Side-chain changes in an antibody Fv modelled against a putative pterin-4-alpha-carbinolamine dehydratase

The starting design is an antibody Fv whose heavy-chain loops lie across the strands of a putative pterin-4-alpha-carbinolamine dehydratase from Christiangramia forsetii. All structures and effects described here come from computational prediction of the complex, not from measurement.

Target sequence: MMNKLSEEEIQDKLKKFDGWTYAKKSIHTSFQFENFKEAFTVMTRIAFEAEAQQHHPNWGNVFNELEISLSTHDADGVTEKDFKLARAIEDIVESTN

Starting design: VH: QVQLVQSGAEVKKPGASVKVSCKGSGYNLEIFNIHWVRQAPGQRLEWIGEILLIADKQKYNQKFKGRVTLTVDISASTAYMELSSLRSEDTAVYYCARLYRRTGIMIWGQGTLVTVSS VL: DVVMTQSPLSLPVTPGEPASISCRSSQSLLKSKGNYRLNWYLQKPGQSPQLLIYGASKRYSGVPDRFSGSGSGTDFTLKISRVEAEDVGVYYCMQSVDTPLTFGQGTKVEIK

Modelled complex:
């Protein structure tokens, strides 16, 4: 099992993740896309990556907005798995632009 | 579509407090930063502070620290700004705004006129 | 604090003619890889500020294409290719690279 990260460790890692915030045992971000088609395209790509990693986001979409929260249930907090997925999400969003 | 609707105009005496509300619609307030900005007559816009609701963290402009309190009622989707020990120079239009941190887009409420007079 | 300086502070214009407004910052507004935290707003009389340009050069949804933004680093420009009567108001630049968020002094655009 991945070890639960301390808040200090999480905040240190977040220095490399613009637009992410740690709160309520999770790391959070939001994206705003041009339209719904763009948002759904990105979500589709994220979904395939999440399945490949066997680590899935808690997320919601309203029109062109996508909110994402990542945590590791078995650790009751944030682990390296959450940051691995966060990196992949950022790479997907950047490459889809 | 996101909208921020603010409470109505207020007239206050020096030394009083005012609490301005900012109700959001069409989104979950928990994740977003709500900013507060004011504009005195004929003056430039002045940042008061921000609240990041999901983290329960506030930052204040040093000029207002000790006099301003930012809070939220998540169940009502409403953010509040309370300014105490009012002076005549606090007469201004007070705005709430939603900042999209990733893009820098900032969308404003309609404003609330607060008049402080003897 | 990041100091924002606009010029000119007053800009009388004739409808149909171009207008240009400069904004300078006391430090770079680069957030990351080509992303500048510089916004332009128009505040029409009696209204709240309305977003025109974000990211220094990106037009916000619904903003007419006669508005354009350019610049990098510490120097930024808003251009209106052909001023219309409804463009009257005070224009502000704003930085959001660091707190406190800071604004330029404003440029009052009015019809001659």
């Amino acid at each position: 099992m991945m070890n639960k990260l301390s808040e200090e460790e999480i905040q240190d890692k977040l220095k490399k993740f613009d637009g992410w915030t740690y709160a309520k045992k999770s790391i959070h971000t939001s994206f705003q896309f041009e339209n719904f088609k763009e948002a759904f395209t990105v979500m589709t790509r994220i979904a395939f990556e999440a399945e490949a990693q066997q680590h899935h986001p808690n997320w919601g979409n309203v029109f062109n907005e996508l909110e994402i929260s990542l945590s590791t249930h078995d650790a009751d907090g944030v682990t390296e798995k959450d940051f691995k997925l966060a990196r992949a999400i950022e790479d997907i969003v950047e490459s889809t632009n | 579509q996101v909208q921020l609707v603010q409470s109505g105009a207020e007239v206050k005496k020096p030394g009083a407090s005012v609490k301005v509300s900012c109700k959001g619609s069409g989104y979950n307030l928990e994740i977003f930063n709500i900013h507060w900005v004011r504009q005195a007559p004929g003056q430039r816009l002045e940042w008061i502070g921000e609240i990041l609701l999901i983290a329960d963290k506030q930052k204040y402009n040093q000029k207002f620290k000790g006099r301003v309190t930012l809070t939220v009622d998540i169940s009502a989707s409403t953010a509040y700004m309370e300014l105490s020990s009012l002076r005549s120079e606090d007469t201004a239009v007070y705005y709430c705004a939603r900042l999209y941190r990733r893009t820098g887009i900032m969308i404003w409420g309609q404003g609330t006129l607060v008049t402080v007079s003897s | 604090d990041v100091v924002m300086t606009q010029s000119p502070l007053s800009l009388p214009v004739t409808p149909g003619e171009p207008a240009s407004i400069s904004c300078r910052s006391s430090q770079s507004l680069l957030k990351s890889k080509g992303n500048y935290r510089l916004n332009w707003y128009l505040q029409k009389p009696g209204q709240s500020p309305q977003l025109l340009i974000y990211g220094a050069s990106k037009r916000y949804s619904g903003v007419p294409d006669r508005f354009s933004g350019s610049g990098s680093g510490t120097d930024f420009t808003l251009k209106i290719s052909r001023v219309e009567a409804e463009d009257v108001g005070v224009y502000y630049c704003m930085q959001s690279v660091d707190t406190p968020l800071t604004f330029g002094q404003g440029t009052k655009v009015e019809i001659k």

Binder residues carry H: for the heavy chain or L: for the light chain, and target residues have no prefix. Numbering runs sequentially along each chain and follows no antibody scheme.

In CDR-H1, H:Glu30 forms a salt bridge with Lys24, H:Ile31 rests against Glu67, and H:Phe32 against Ser30. From CDR-H2, H:Ile54 touches Ala23, Lys24 and His28. In CDR-H3, H:Arg98 pairs with Glu65, H:Tyr100 meets Gln32 and Glu65, and H:Arg101 hydrogen-bonds to Thr21. H:Arg102 reaches along Thr29, Ser30 and Phe31 to Glu90 on a helix.

The first variant, H:Ile31Phe, puts an aromatic ring in place of the branched side chain lying against Glu67. It is predicted to bind better and becomes the running best. The ring keeps the Glu67 contact, and its broader face may cover the strand surface more fully. Nearby, H:Ala55 comes to touch Thr21, while H:Ile54 leaves Ala23 and Lys24 and H:Tyr100 no longer lies against Glu65.

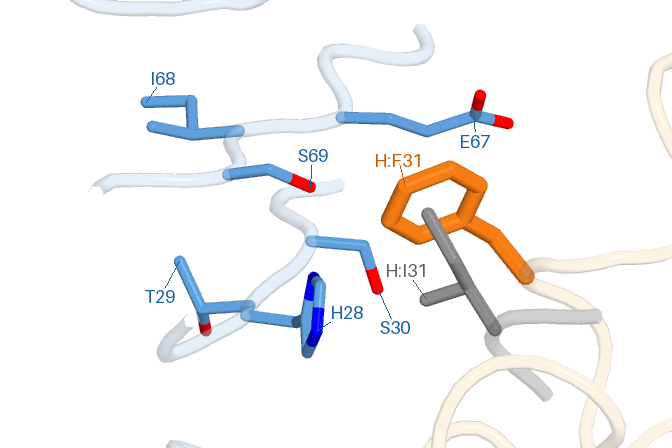
H:Ile31Phe is shown with the old side chain in gray, the new one in orange, and target residues including Thr29, Ser30 and Glu67 in blue. These views use one predicted model apiece and draw its polar contacts as dashes; only those that persist from model to model count as bonds in the text.

H:Ala55Val enlarges the small CDR-H2 residue that now touches Thr21. This variant is a far poorer predicted binder than the running best. It has no reliable modelled placement, so its contacts cannot be read, but a branch so near the backbone may crowd the target strand.

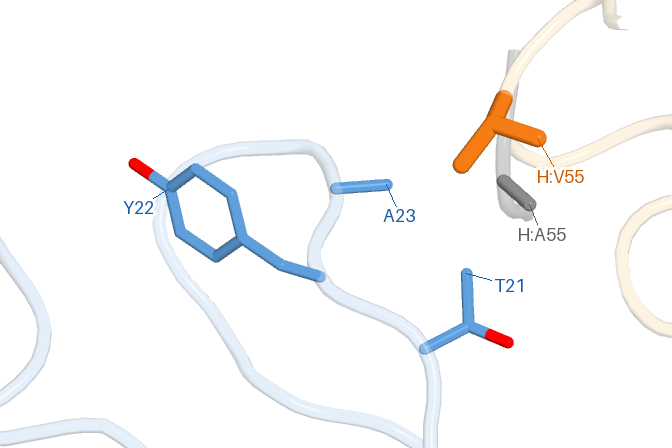
H:Ala55Val is shown beside Thr21, Tyr22 and Ala23.

H:Ile105Lys/L:Asp98Glu changes one residue in CDR-H3 and one in CDR-L3, neither in steady contact with the target. The pair is predicted to bind better, and both changes join H:Ile31Phe in the running best. Neither new side chain makes a lasting contact either. The contacts therefore do not explain the gain, and it cannot be assigned to one change.

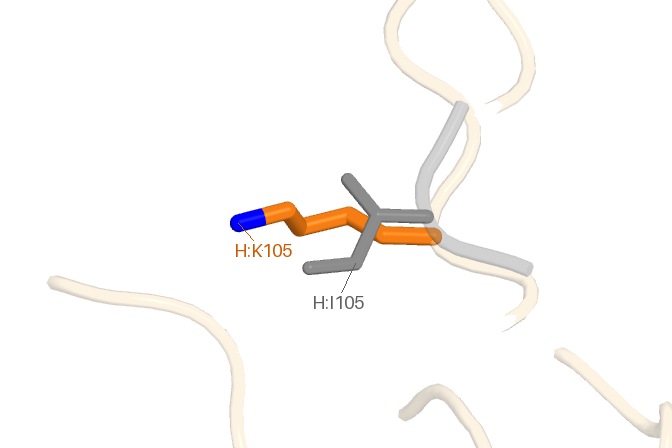
H:Ile105Lys is shown, with no target residue near enough to draw.

H:Arg102Gln replaces an arginine that hydrogen-bonds to Thr29 and the Ser30 backbone, lies against Phe31 and forms a salt bridge with Glu90. The result is a poorer predicted binder. Glutamine keeps Thr29 and Phe31 and reaches the Asp18 backbone, but it loses Ser30 and offers Glu90 only a neutral hydrogen bond. The lost charge pair and backbone bond probably outweigh the additions, which include H:Lys105 bonding to Gln32.

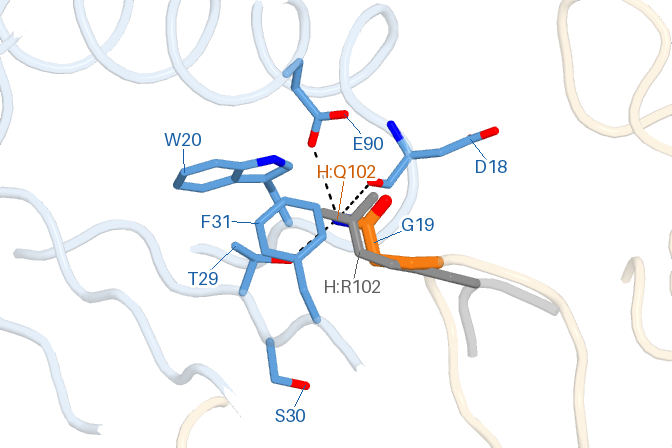
H:Arg102Gln is shown among Asp18, Thr29, Ser30, Phe31 and Glu90.

H:Arg101Leu/H:Arg102Gln repeats that change and also replaces the neighbouring arginine, which in the running best only grazes Gly19 and Trp20. Predicted binding is about the same as for the running best, which is retained. H:Leu101 brushes Gly19, and H:Gln102 makes much the same contacts as before while also touching Gly19. Elsewhere, hydrogen bonds link H:Tyr100 to Glu65, H:Lys105 to Gln32 and L:Ser32 to Asp18. Since the glutamine alone is unfavorable, the leucine appears to offset its cost, perhaps because arginine is poorly suited to H:101.

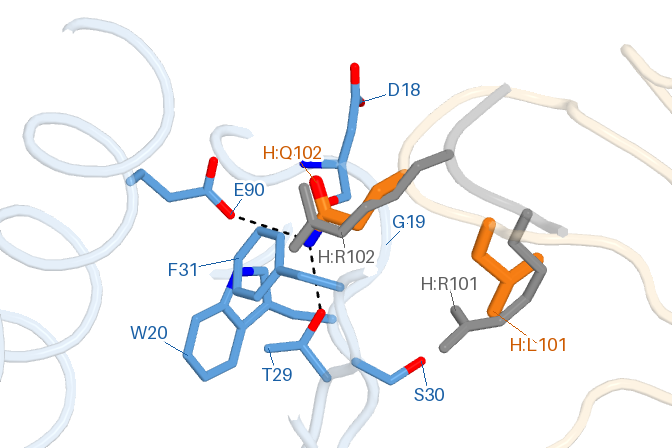
H:Arg101Leu/H:Arg102Gln is shown with Asp18, Gly19, Trp20, Thr29, Phe31 and Glu90.

H:Ile54Thr puts a smaller, more polar side chain where isoleucine rests on His28. It is predicted to bind far worse, and no dependable arrangement of the complex emerges. Threonine keeps the branching of isoleucine, so the likely loss is nonpolar surface against the histidine ring.

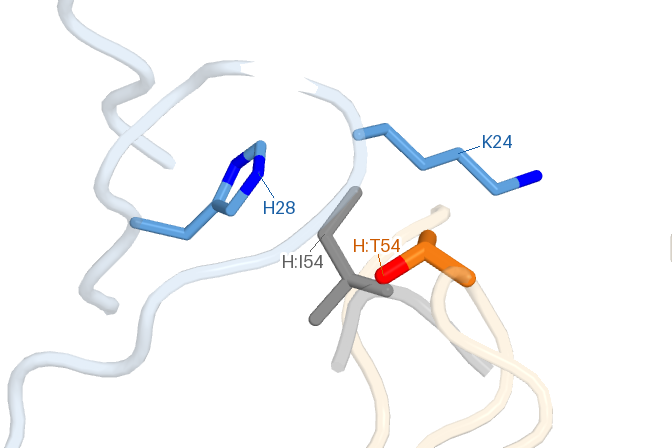
H:Ile54Thr is shown next to Lys24 and His28.

With H:Ala55Glu, a long acidic side chain takes over from the methyl group at Thr21. The variant is predicted to bind worse. Glutamate keeps the contact and adds a hydrogen bond to Thr21, and further hydrogen bonds appear elsewhere, so the contacts alone do not account for the decline. Confining a flexible, charged group in a tight space may cost more than these bonds return.

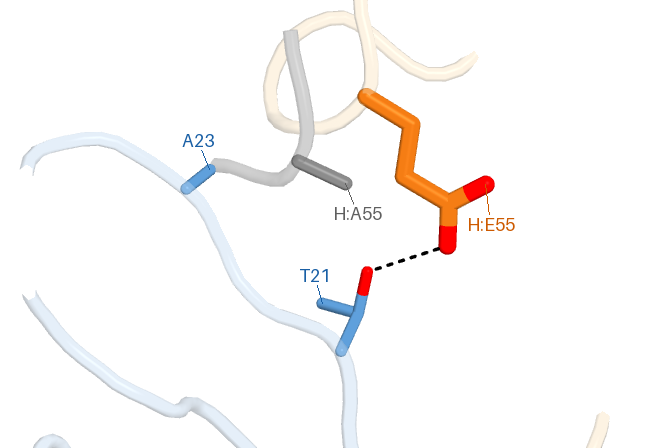
H:Ala55Glu is shown near Thr21 and Ala23.

H:Ile54Asp exchanges the hydrocarbon against His28 for a short carboxylate side chain. This is a much poorer predicted binder, and its position on the target is uncertain. Aspartate can in principle pair with histidine or lysine, but here the loss of nonpolar contact and the cost of stripping water from a charge probably dominate.

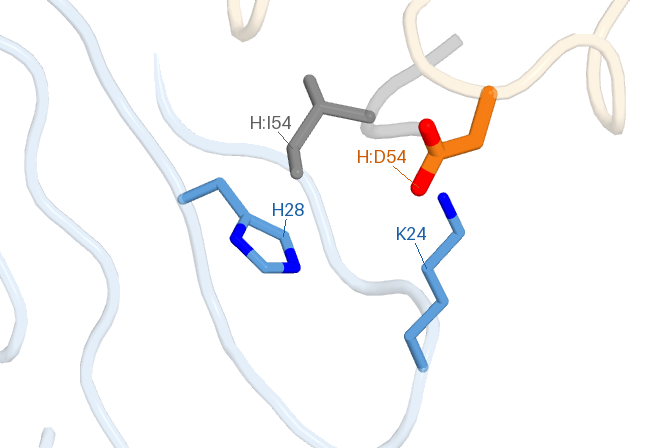
H:Ile54Asp is laid onto the earlier design's pose, beside Lys24 and His28.

H:Ile54Leu presents His28 with an isomer of the original side chain. It too is predicted to bind far worse. Leucine still touches His28 and also reaches Ala23, but H:Ala55 loses Thr21, which now hydrogen-bonds to H:Arg101. Hydrophobicity alone thus seems insufficient at this position, and moving the branch point may alter how the loop sits.

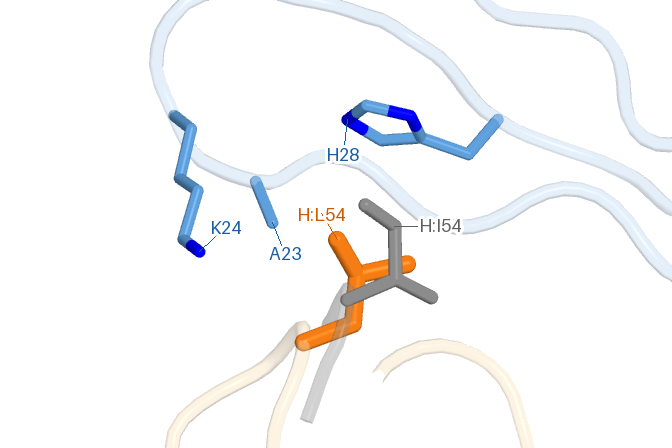
H:Ile54Leu is shown with Ala23, Lys24 and His28.

H:Phe31His/H:Tyr100Thr alters two aromatic residues, the phenylalanine that now lies on Thr29 and Glu67 and the tyrosine that lies on Gln32. A far poorer predicted binder results, with no trustworthy docking geometry. Losing broad ring surfaces at both sites is a plausible cause, although the two effects cannot be separated.

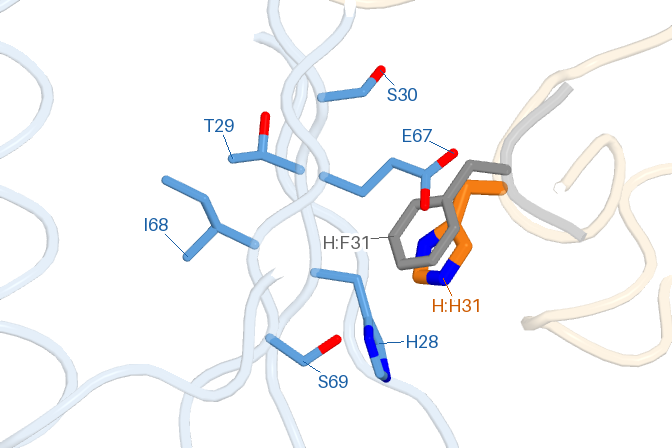
H:Phe31His is shown near Thr29, Ser30 and Glu67.

H:Tyr100Gln changes only the tyrosine against Gln32. This variant is predicted to bind much worse. Glutamine hydrogen-bonds to Gln32, and new contacts form from H:Val2 to Glu65, H:Tyr27 to Asn64 and H:Phe31 to His28. A flexible amide apparently cannot stand in for a flat ring, even when it reaches the same partner.

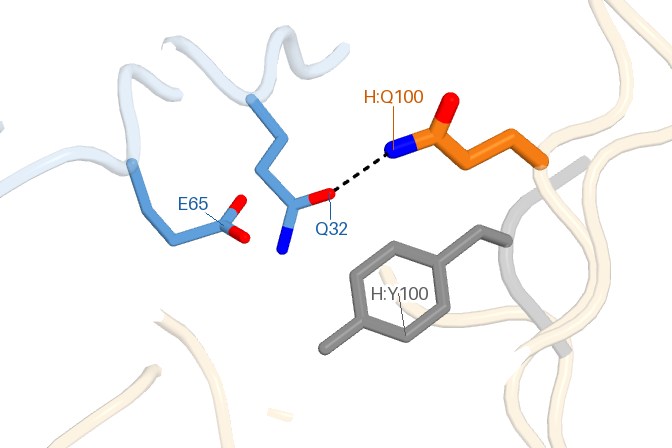
H:Tyr100Gln is shown beside Gln32 and Glu65.

H:Arg102Trp/L:Lys31Tyr puts aromatic rings in place of the arginine paired with Glu90 and of a CDR-L1 lysine that pairs with Asp18 in the running best. The combination is a far poorer predicted binder and cannot be placed on the target with confidence. Neither ring can form a salt bridge, and tryptophan may be too bulky for the path the arginine takes. Either change or both could be responsible.

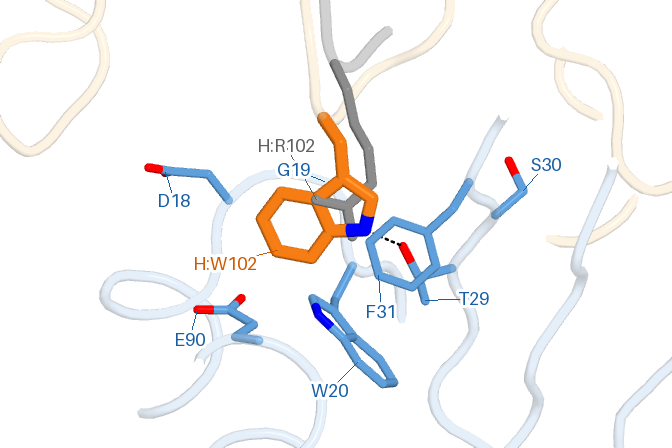
H:Arg102Trp is shown among Asp18, Thr29, Phe31 and Glu90.

H:Leu99Tyr/H:Arg102Lys enlarges a leucine with no steady target contact and shortens the basic residue spanning Thr29, Ser30, Phe31 and Glu90. Together the changes are predicted to bind far worse. Lysine retains Phe31 and the Glu90 salt bridge and bonds to the Asp18 backbone, but loses the hydrogen bonds to Thr29 and Ser30. At Thr21, H:Leu52 takes over from H:Ala55. Positive charge may not be enough without the spread of hydrogen-bond donors that arginine provides, though the tyrosine could also be disturbing the loop.

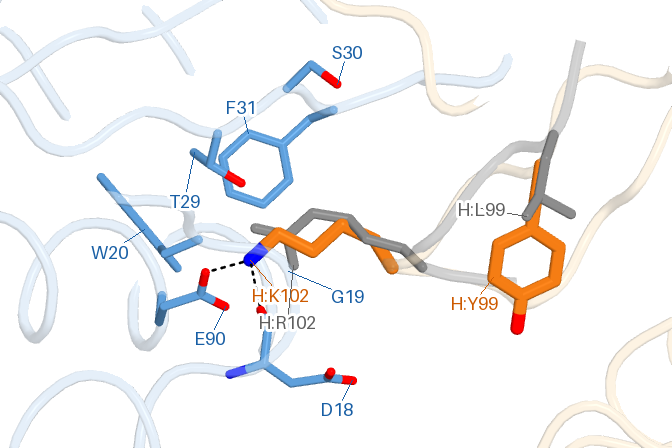
H:Leu99Tyr/H:Arg102Lys is shown with Asp18, Thr29, Ser30, Phe31 and Glu90.

H:Ala55Phe adds a ring to the residue facing Thr21. The variant is a much poorer predicted binder, with no well-defined binding mode. Taken with valine and glutamate, it suggests that room is limited here. Glutamate may suffer least because it can bend and hydrogen-bond to the threonine.

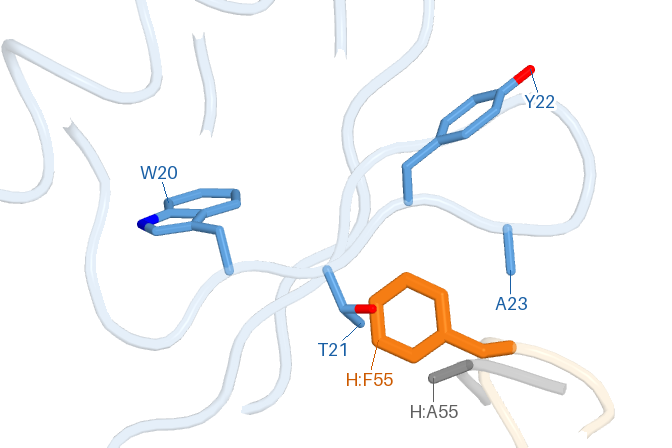
H:Ala55Phe is laid onto the earlier design's pose, near Trp20, Thr21, Tyr22 and Ala23.

H:Phe31Thr/H:Asp56Glu removes the ring on Thr29 and Glu67 and lengthens a CDR-H2 aspartate that touches Lys24. It is predicted to bind worse. Threonine touches and hydrogen-bonds to both Ser30 and Glu67, whereas H:Glu56 finds no steady partner and H:Ala55 loses Thr21. The result fits a preference for phenylalanine at H:31, but the lost Lys24 contact may contribute.

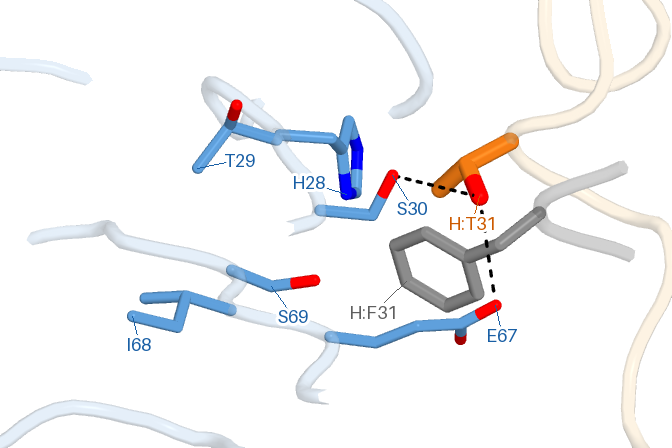
H:Phe31Thr is shown beside Thr29, Ser30 and Glu67.

H:Ile54His sets an imidazole where isoleucine meets His28. This variant is predicted to bind far worse, and the modelled complex is too uncertain to assign contacts. A flat, polar ring probably cannot reproduce the compact nonpolar fit of isoleucine.

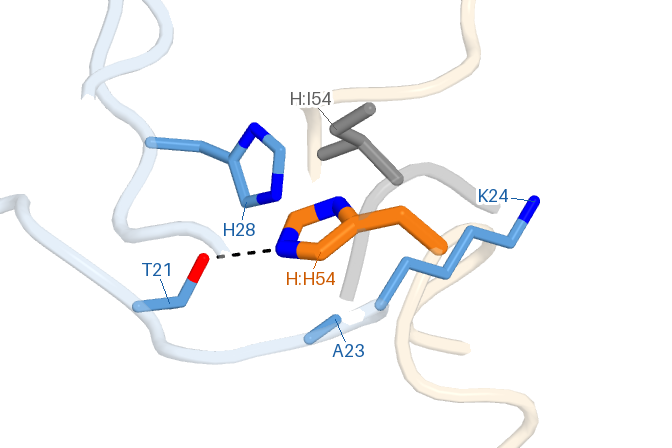
H:Ile54His is shown with Thr21, Ala23, Lys24 and His28.

H:Arg101Gln shortens and neutralizes the residue that skims Gly19 and Trp20. It is a better predicted binder and becomes the running best. Glutamine makes no steady target contact, so no new interaction explains the gain. As the earlier leucine also suggests, the benefit may come from removing a long, charged side chain that has no acidic partner on the target.

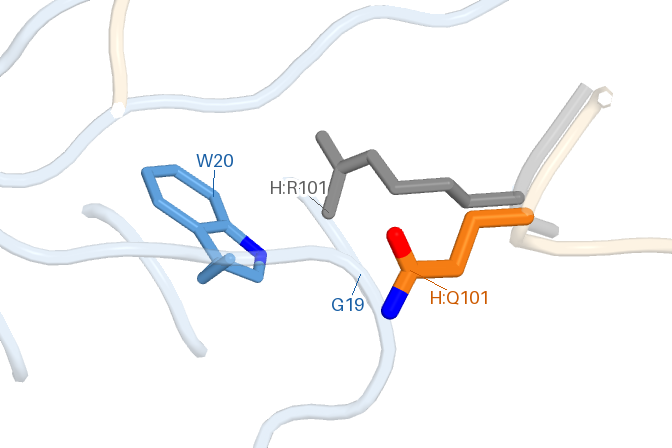
H:Arg101Gln is shown near Gly19 and Trp20.

The best design overall is H:Ile31Phe/H:Arg101Gln/H:Ile105Lys/L:Asp98Glu. It is predicted to bind far better than the starting design, and its interface is modelled with confidence.

Final design: VH: QVQLVQSGAEVKKPGASVKVSCKGSGYNLEFFNIHWVRQAPGQRLEWIGEILLIADKQKYNQKFKGRVTLTVDISASTAYMELSSLRSEDTAVYYCARLYQRTGKMIWGQGTLVTVSS VL: DVVMTQSPLSLPVTPGEPASISCRSSQSLLKSKGNYRLNWYLQKPGQSPQLLIYGASKRYSGVPDRFSGSGSGTDFTLKISRVEAEDVGVYYCMQSVETPLTFGQGTKVEIK

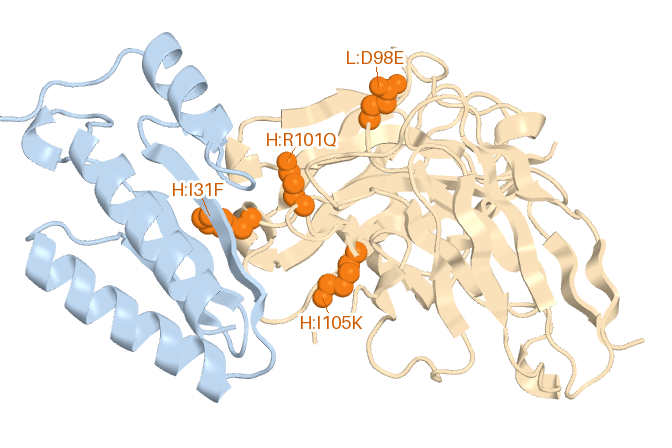
The whole final complex is shown with the target in pale blue, the binder in pale orange, and the side chains that differ from the start as orange spheres.

Against this target, the predictions favor closely fitted side chains on the strands, accompanied by specific charge pairs. Phenylalanine is preferred at H:31, over Thr29 and Glu67, and tyrosine at H:100, against Gln32. CDR-H2 is demanding about shape, with isoleucine favored at H:54 against His28, even over leucine, and a small alanine at H:55 against Thr21. Arginine suits H:102, where it combines the Glu90 salt bridge with hydrogen bonds to Thr29 and the Ser30 backbone and contact with Gly19 and Phe31. The final interface also has salt bridges from H:Glu30 to Lys24 and H:Arg98 to Glu65, with H:Tyr27 on Val62 and Glu65 and H:Asn28 bonded to Glu67, although no variant tests these positions.

At the margin of the interface, the predictions favor a neutral residue at H:101, and they support H:Lys105 and L:Glu98 as a pair. They disfavor added bulk at H:55, polar or reshaped side chains at H:54, trading the aromatic rings for smaller polar groups, and replacing H:Arg102. Extra hydrogen bonds are a poor guide on this surface, since several variants gain them and are still predicted to bind worse.